# Changing an antibody Fv against a Paenibacillus alvei transglycosylase

The surface that this antibody Fv covered on the *Paenibacillus alvei* transglycosylase had two parts. One comprised the N-terminus with nearby strands and loops, where an aspartate lay beside hydrophobic residues. The other was a helical face of aliphatic side chains and lysines.

Target sequence: MNCTCNQCKHEFDIDVQSRVLFDDVEEMYFTCPKCSEHYRVTVSNTDIRKKIKQIQKATADGNVNRMKKLKKQVNKMVEDLKEEVKNHG

Starting Fv: VH: EVKLVESGGGLVQPGGSLKLSCAASGITFSSYDMSWVRQTPEKRLEWVAYINKDGSIKYYPDTVKGRFTISRDNAKNSLYLQMSSLRSEDTAMYYCARVFTIIGFEYGMDVWGAGTTVTVSS VL: DIQMTQSPSSLSASLGGKVTITCKASQDISKELAWYQHKPGKGPRLLIQYADKLQPDIPSRFTGSGSGRDYSFSISNLEPEDIAIYYCLQHFFLFTFGGGTQLEIK

Structure prediction before any mutation:
Amino acid sequence: MNCTCNQCKHEFDIDVQSRVLFDDVEEMYFTCPKCSEHYRVTVSNTDIRKKIKQIQKATADGNVNRMKKLKKQVNKMVEDLKEEVKNHG
Amino acid sequence: EVKLVESGGGLVQPGGSLKLSCAASGITFSSYDMSWVRQTPEKRLEWVAYINKDGSIKYYPDTVKGRFTISRDNAKNSLYLQMSSLRSEDTAMYYCARVFTIIGFEYGMDVWGAGTTVTVSS
Amino acid sequence: DIQMTQSPSSLSASLGGKVTITCKASQDISKELAWYQHKPGKGPRLLIQYADKLQPDIPSRFTGSGSGRDYSFSISNLEPEDIAIYYCLQHFFLFTFGGGTQLEIK
Repeated sequence: MNCTCNQCKHEFDIDVQSRVLFDDVEEMYFTCPKCSEHYRVTVSNTDIRKKIKQIQKATADGNVNRMKKLKKQVNKMVEDLKEEVKNHG
Repeated sequence: EVKLVESGGGLVQPGGSLKLSCAASGITFSSYDMSWVRQTPEKRLEWVAYINKDGSIKYYPDTVKGRFTISRDNAKNSLYLQMSSLRSEDTAMYYCARVFTIIGFEYGMDVWGAGTTVTVSS
Repeated sequence: DIQMTQSPSSLSASLGGKVTITCKASQDISKELAWYQHKPGKGPRLLIQYADKLQPDIPSRFTGSGSGRDYSFSISNLEPEDIAIYYCLQHFFLFTFGGGTQLEIK
């Protein structure tokens, strides 16, 4: 996925990486290869990652209704986690 | 520059087998999910296989399930499609494509190769 | 499975004009829809992601919109380089392409 850095206007292919922020919370992010500006994509915790595995199983089973329900739950869990991350630091 | 190059296409009789390859460069290949997509002679695009970055998850549409196998070798930056029990309706241009994925949610296919042609004919 | 109905299948327009292509999903896909341009001898090119998010290197005369089951894609100020086949893709549940639209410039 190409993007333009907001800071230095360099165009590059996004290289998504992950790191532990605290406890079981991980950040998915990328950096501009020219100016090192940091861009957060999303966050996850153990419960979110477990729910993602359930989505993958529902997809493999062809169960679109269960996949849809689980996806909605994960989206809410991610939004709640983003608020927790903001308040932690 | 991210680049995907397909190879291994050709003419095959019905019931035959063929293995396609896709060589990736300009990316950390092991970090990305991948897909195979074909364009039929009628100019329809059809998704035919998906594999996640470590190869632990694979998806297929019912049209090819049991006949096609997607695989990858991350040490060689290579993606594969093993096709078996080929039928005339499998005749198409086959593309490999990178799938952009966020926490296991698939987004579109953002980088594509130029394709390799498979013709299944008596 | 999710079906995608793309209309029209072919279309002819004048330079400088505007065209609109539609895709209808068999169920709500929550904007998980992309638009592609495909020219002979090349792989498809991603134009728009998530119904309306233009890719960085794509001109702003390309636009996308829609929600639920109903999605639209438009090209304004048509140029000769826009001659191509255009496809939508749903990625909400597995992957399904629309049937394609061949654009000609007269």

All structures and binding effects here, however plausible, were computed rather than measured. Numbering is sequential along each chain and follows no antibody scheme. Binder residues are marked VH or VL, and unmarked residues belong to the target. Each mutant was made from, and compared with, the best design so far, called the incumbent.

## VH Y32W + VH I103L

The predicted effect of VH Y32W + VH I103L was favorable for binding, and this mutant became the incumbent. In CDR-H1, VH Tyr32 had hydrogen-bonded to the Ile14 backbone, whereas tryptophan only grazed Met1, Asp13 and Ile14. In CDR-H3, VH Leu103 kept isoleucine's packing against Met28 and Thr42 but lost Ile52. These contacts did not explain the gain, and neither change could be credited alone.

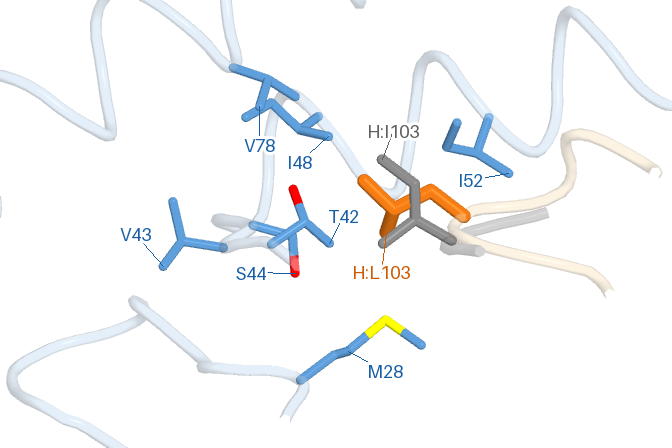
VH I103L near Met28, Thr42 and Ile52, with the old side chain gray, the new one orange and target residues blue. Dashes in these pictures mark polar contacts in a single prediction; the text counts only contacts that most of the models share.

## VH W32Y + VL Q27E

With VH W32Y + VL Q27E, the complex was predicted to be less stable, so the incumbent stayed. VL Glu27 turned a hydrogen bond with Lys68 into a salt bridge, while VH Tyr32 lacked even tryptophan's light contacts. The Fv shifted, gaining CDR-L1 contacts with Lys72 and Asn75 but losing CDR-H2 packing on Gln56, Thr59 and Ala60. That loss may have outweighed the new charge pair.

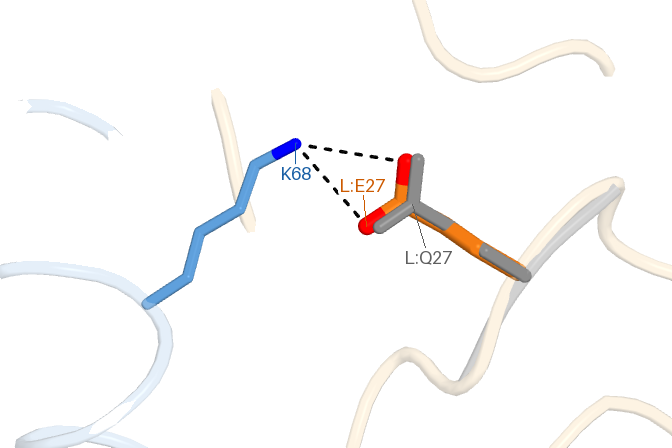
VL Q27E beside Lys68, with the old binder laid onto the new pose.

## VH F100L + VL L94M

VH F100L + VL L94M was flagged as probably far looser in the predictions and was discarded. VH Phe100 had rested against Met1, Ile14 and Val16, and VL Leu94 against Thr59. The mutant could not be placed reliably on the target, leaving no new contacts to interpret.

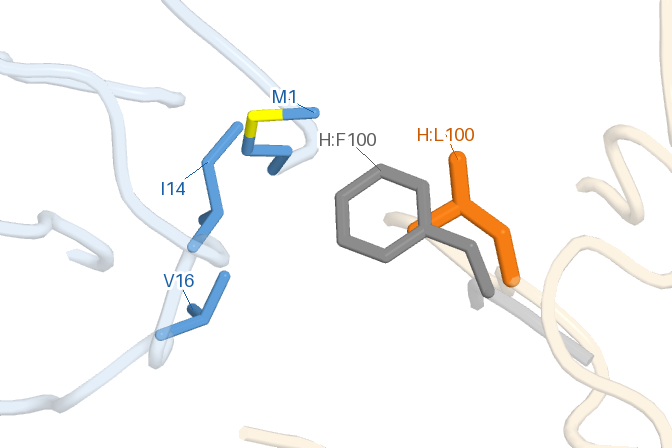
VH F100L with Met1, Ile14 and Val16.

## VL Q27R + VL F93L

The interface of VL Q27R + VL F93L was predicted to be far worse than the incumbent's, and neither change was kept. VL Arg27 traded the hydrogen bond to Lys68 for packing on Val64, perhaps because like charges repel. VL Leu93 retained Thr59, Val64 and Met67 but missed Gly62 and Asn63, a loop that the broader phenyl ring had covered. CDR-H3 also lost contacts with Val16 and Ile52.

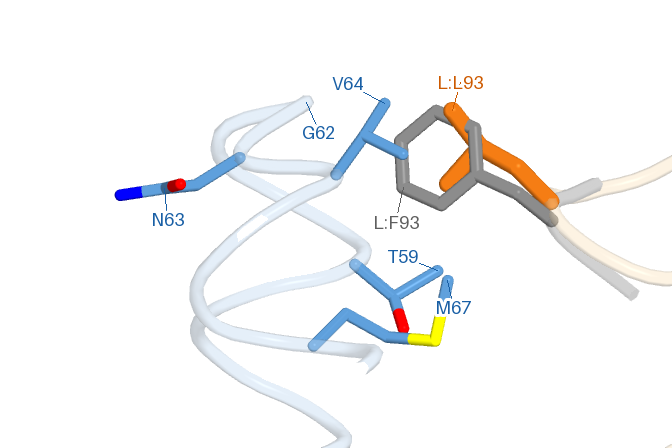
VL F93L among Thr59, Gly62, Asn63, Val64 and Met67.

## VH F100Y + VH G104Y

Predictions classed VH F100Y + VH G104Y as strongly affinity-reducing, and it was set aside. VH Tyr100 kept Met1 but lost Ile14 and Val16, suggesting that a hydroxyl suited this nonpolar patch poorly. VH Tyr104 packed against Ile52, which glycine had only brushed, but neighboring VH Phe105 lost that same contact, possibly through crowding.

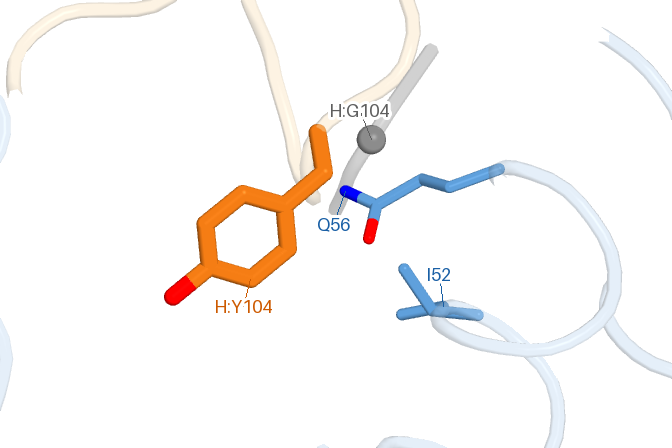
VH G104Y beside Ile52 and Gln56.

## VH R98L + VL E32Q

The computed effect of VH R98L + VL E32Q was highly unfavorable for binding, so the incumbent remained. Two salt bridges disappeared: VH Arg98 with Asp13, and VL Glu32 with Lys71. Leucine made no lasting contact, and glutamine only skimmed the lysine. Charge pairing probably mattered, although the two losses could not be separated.

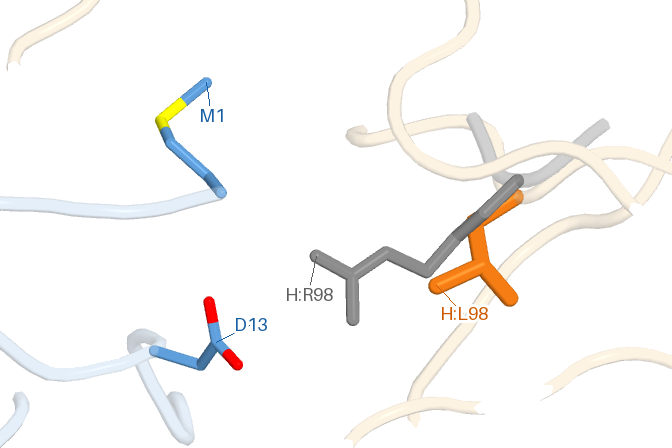
VH R98L near Met1 and Asp13.

## VH L103P + VH F105Y

With VH L103P + VH F105Y, the complex was expected to be far less stable, and the pair was rejected. VH Pro103 kept Met28 and Thr42 and added Ile52. VH Phe105 had lain against Ile52, Ile55, Lys71 and Val74, but tyrosine held none of them, and the Fv moved to make new CDR-H2 contacts. The cost of burying a hydroxyl among helical side chains was a plausible cause.

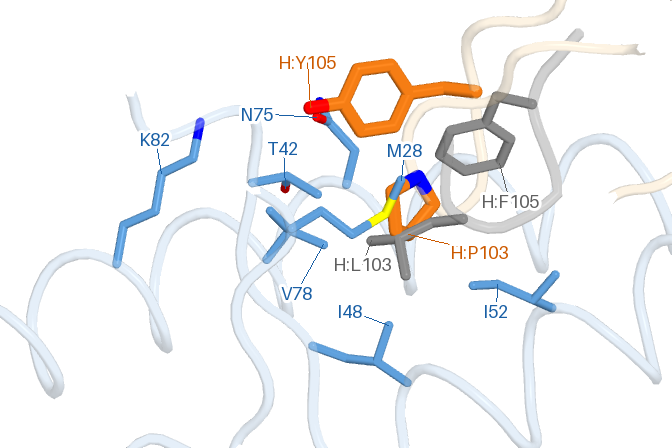
VH L103P + VH F105Y with Met28, Thr42, Ile52, Asn75 and Val78.

## VH I57E + VH F100L

VH I57E + VH F100L was flagged for much looser predicted binding and went no further. It put a charge where VH Ile57 had packed against Gln56 and removed the ring covering Met1, Ile14 and Val16. No dependable model of the complex emerged, so the structural cause remained unknown.

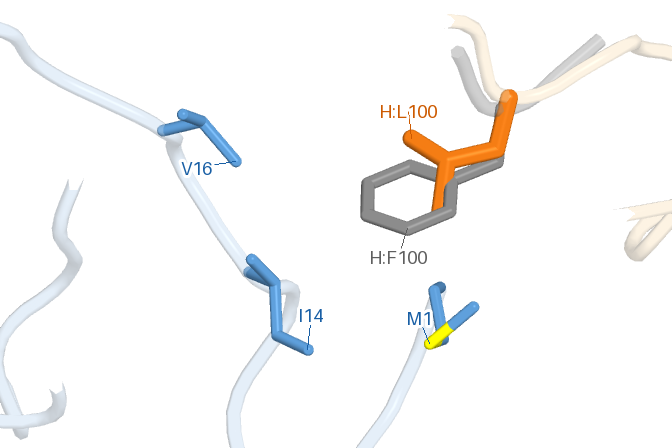
VH F100L beside Met1, Ile14 and Val16.

## VH F100L + VH L103V

The modelled interface of VH F100L + VH L103V was worse, leaving the incumbent in place. VH Leu100 reached only Met1, giving up Ile14 and Val16. The shorter VH Val103 kept Thr42 but exchanged Met28 for Ile52. Both side chains remained hydrophobic, suggesting that shape mattered as well as nonpolar character.

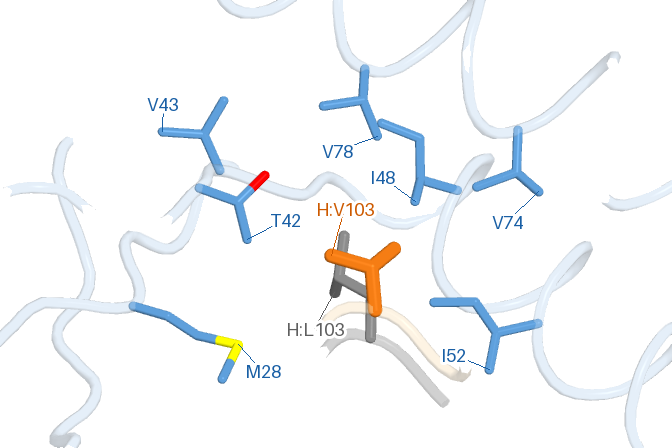
VH L103V among Met28, Thr42, Ile52 and Val74.

## VH W32Y + VH L103P

VH W32Y + VH L103P was predicted to be affinity-neutral and did not replace the incumbent. VH Tyr32 swapped tryptophan's glancing contacts for hydrogen bonds to the Met1 and Ile14 backbones. VH Pro103 kept Met28 and traded Thr42 for Ile52, while VH Phe105 left Ile52 and Ile55 for Asn75. Proline's acceptability here pointed toward VH F105Y as the trouble in the earlier proline mutant.

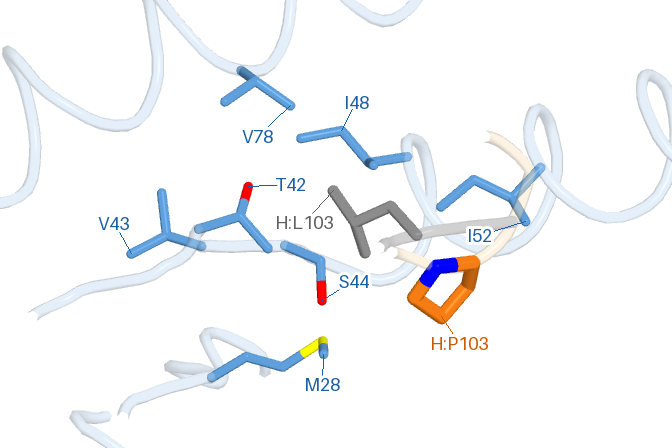
VH L103P among Met28, Thr42 and Ile52.

## VH F105W + VL E32D

The predicted effect of VH F105W + VL E32D was unfavorable for binding, and both changes were dropped. VH Trp105 preserved phenylalanine's contacts with Ile52, Ile55, Lys71 and Val74. VL Asp32 kept glutamate's charge but lost the Lys71 salt bridge. Being one methylene shorter, it probably could not reach, though a cost from the bulkier ring was also possible.

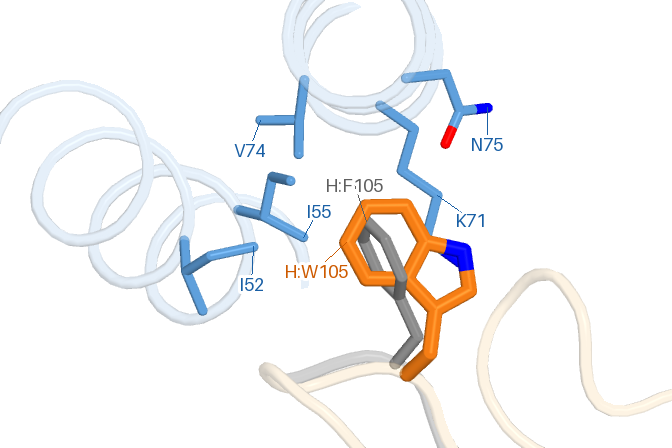
VH F105W with Ile52, Ile55, Lys71 and Val74.

## VH Y59W + VH L103G

Once the binder acquired VH Y59W + VH L103G, the modelled complex was less stable, so the incumbent held. VH Trp59 retained Thr59 and Ala60 and added packing and a backbone hydrogen bond at Gln56. VH Gly103 lost Met28 and Thr42, and the Fv shifted, breaking the salt bridge from VH Arg98 to Asp13. Flexible and lacking a side chain, glycine may have left CDR-H3 poorly anchored.

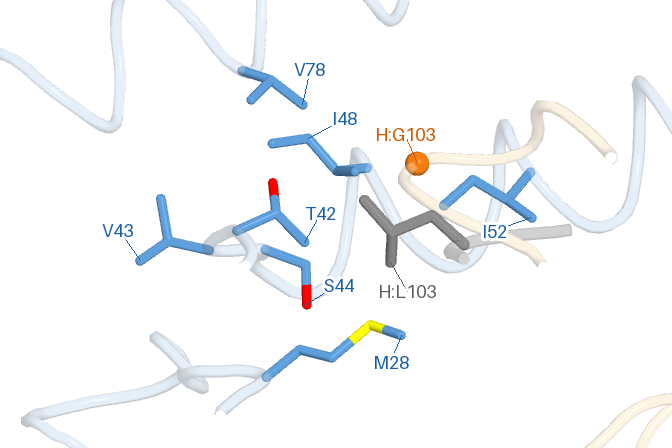
VH L103G near Met28, Thr42 and Ile52.

## VH I57L + VH E106K

VH I57L + VH E106K was flagged as probably tighter in the predictions and became the incumbent. VH Leu57 packed against Gln56 as isoleucine had, and VH position 106 made no persistent contact with either charge. Nearby, VH Tyr59 gained a hydrogen bond to the Gln56 backbone, while VH Phe105 lost Ile52 and VL Pro56 lost Cys3. Loop adjustment or longer-range electrostatics may have helped, but the contacts gave no clear explanation.

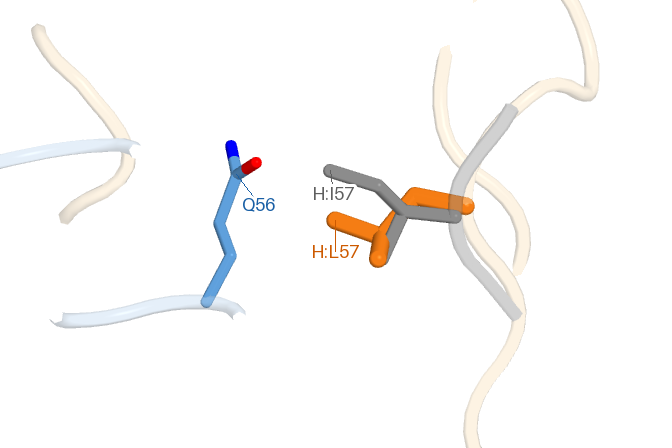
VH I57L beside Gln56.

## VH W32D + VH F100L

The interface of VH W32D + VH F100L was computed to be far worse than the new incumbent's, and it was discarded. VH Trp32 had by then settled against Met1, a contact that aspartate lost. VH Leu100 again held Met1 without Ile14 or Val16. Removing both rings probably left too little nonpolar cover around the target's N-terminus.

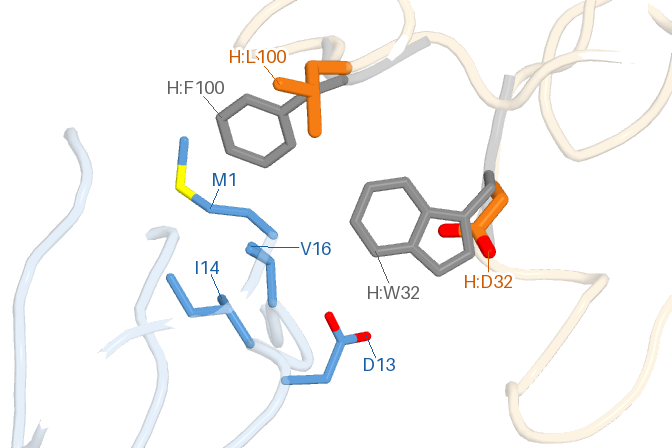
VH W32D + VH F100L with Met1, Asp13, Ile14 and Val16.

## VH L57Q + VH Y59H

Predictions classed VH L57Q + VH Y59H as strongly affinity-reducing, and neither change was retained. VH Gln57 still touched Gln56, and VH His59 still lay against Thr59 and Ala60, but tyrosine's hydrogen bond to the Gln56 backbone was gone. That loss and the greater polarity may have contributed, although the contacts changed little for so large an effect.

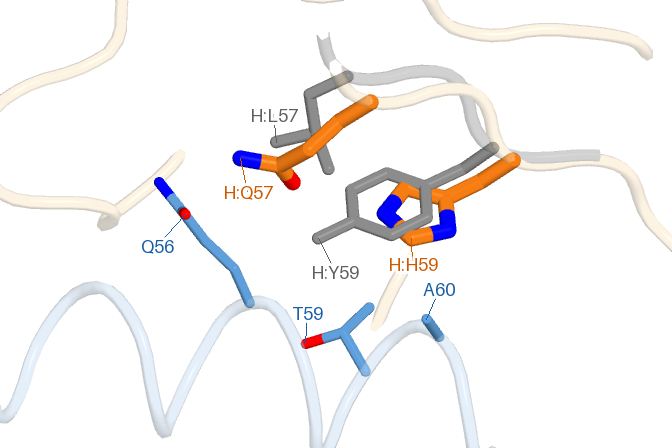
VH L57Q + VH Y59H with Gln56, Thr59 and Ala60.

## VH L103I + VH D110Y

The predicted effect of VH L103I + VH D110Y was highly unfavorable for binding, and the incumbent stood. VH Ile103 kept Thr42 but lost Met28. VH Asp110 had hydrogen-bonded to the Met1 backbone while lying near the like-charged Asp13. Tyrosine instead packed on Met1 and hydrogen-bonded to Asp13. Relieving the apparent repulsion may not have repaid the lost backbone bond and packing.

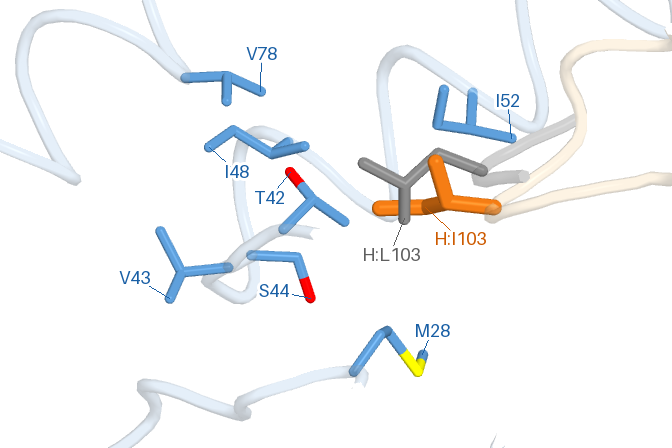
VH L103I among Met28, Thr42 and Ile52.

## The resulting design

The best design carried VH Y32W + VH I57L + VH I103L + VH E106K, with VL unchanged. It was predicted to bind far better than the starting Fv, with a confidently modelled interface.

Final Fv: VH: EVKLVESGGGLVQPGGSLKLSCAASGITFSSWDMSWVRQTPEKRLEWVAYINKDGSLKYYPDTVKGRFTISRDNAKNSLYLQMSSLRSEDTAMYYCARVFTILGFKYGMDVWGAGTTVTVSS VL: DIQMTQSPSSLSASLGGKVTITCKASQDISKELAWYQHKPGKGPRLLIQYADKLQPDIPSRFTGSGSGRDYSFSISNLEPEDIAIYYCLQHFFLFTFGGGTQLEIK

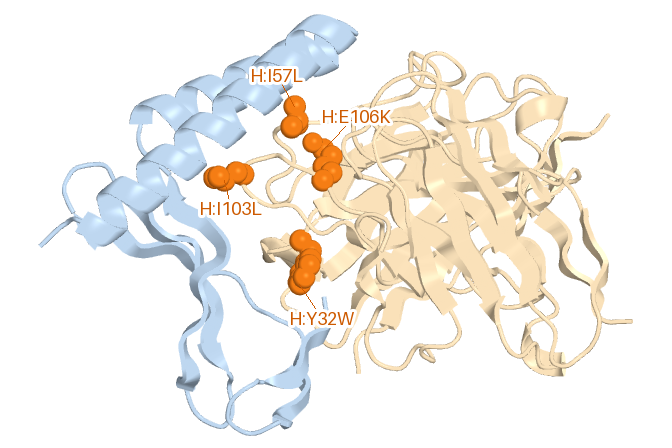
The whole final complex, with the target pale blue, the binder pale orange and side chains that differ from the start as orange spheres.

## What the predictions favored

Because changes came in pairs, each positional preference was an inference. The predictions favored phenylalanine at three sites: VH Phe100 over Met1, Ile14 and Val16, VH Phe105 against Lys71 and Val74, and VL Phe93 across Thr59, Gly62, Val64 and Met67. They also favored long charged side chains, with VH Arg98 reaching Asp13 and VL Glu32 reaching Lys71.

Around these, the preferred design placed nonpolar VH Leu103 on Met28 and Thr42, though proline was tolerated in one pairing. It set VH Leu57 and VH Tyr59 against the helix bearing Gln56, and kept aromatic VH Trp32 and hydrogen-bonding VH Asp110 beside Met1. VH Lys106 was carried along without a direct contact.

The predictions argued against shrinking the phenyl rings or adding hydroxyls where these were tried, neutralizing or shortening the salt-bridge partners, putting glycine at VH position 103, and making CDR-H2 more polar. A new contact seldom paid when established ones were lost with it.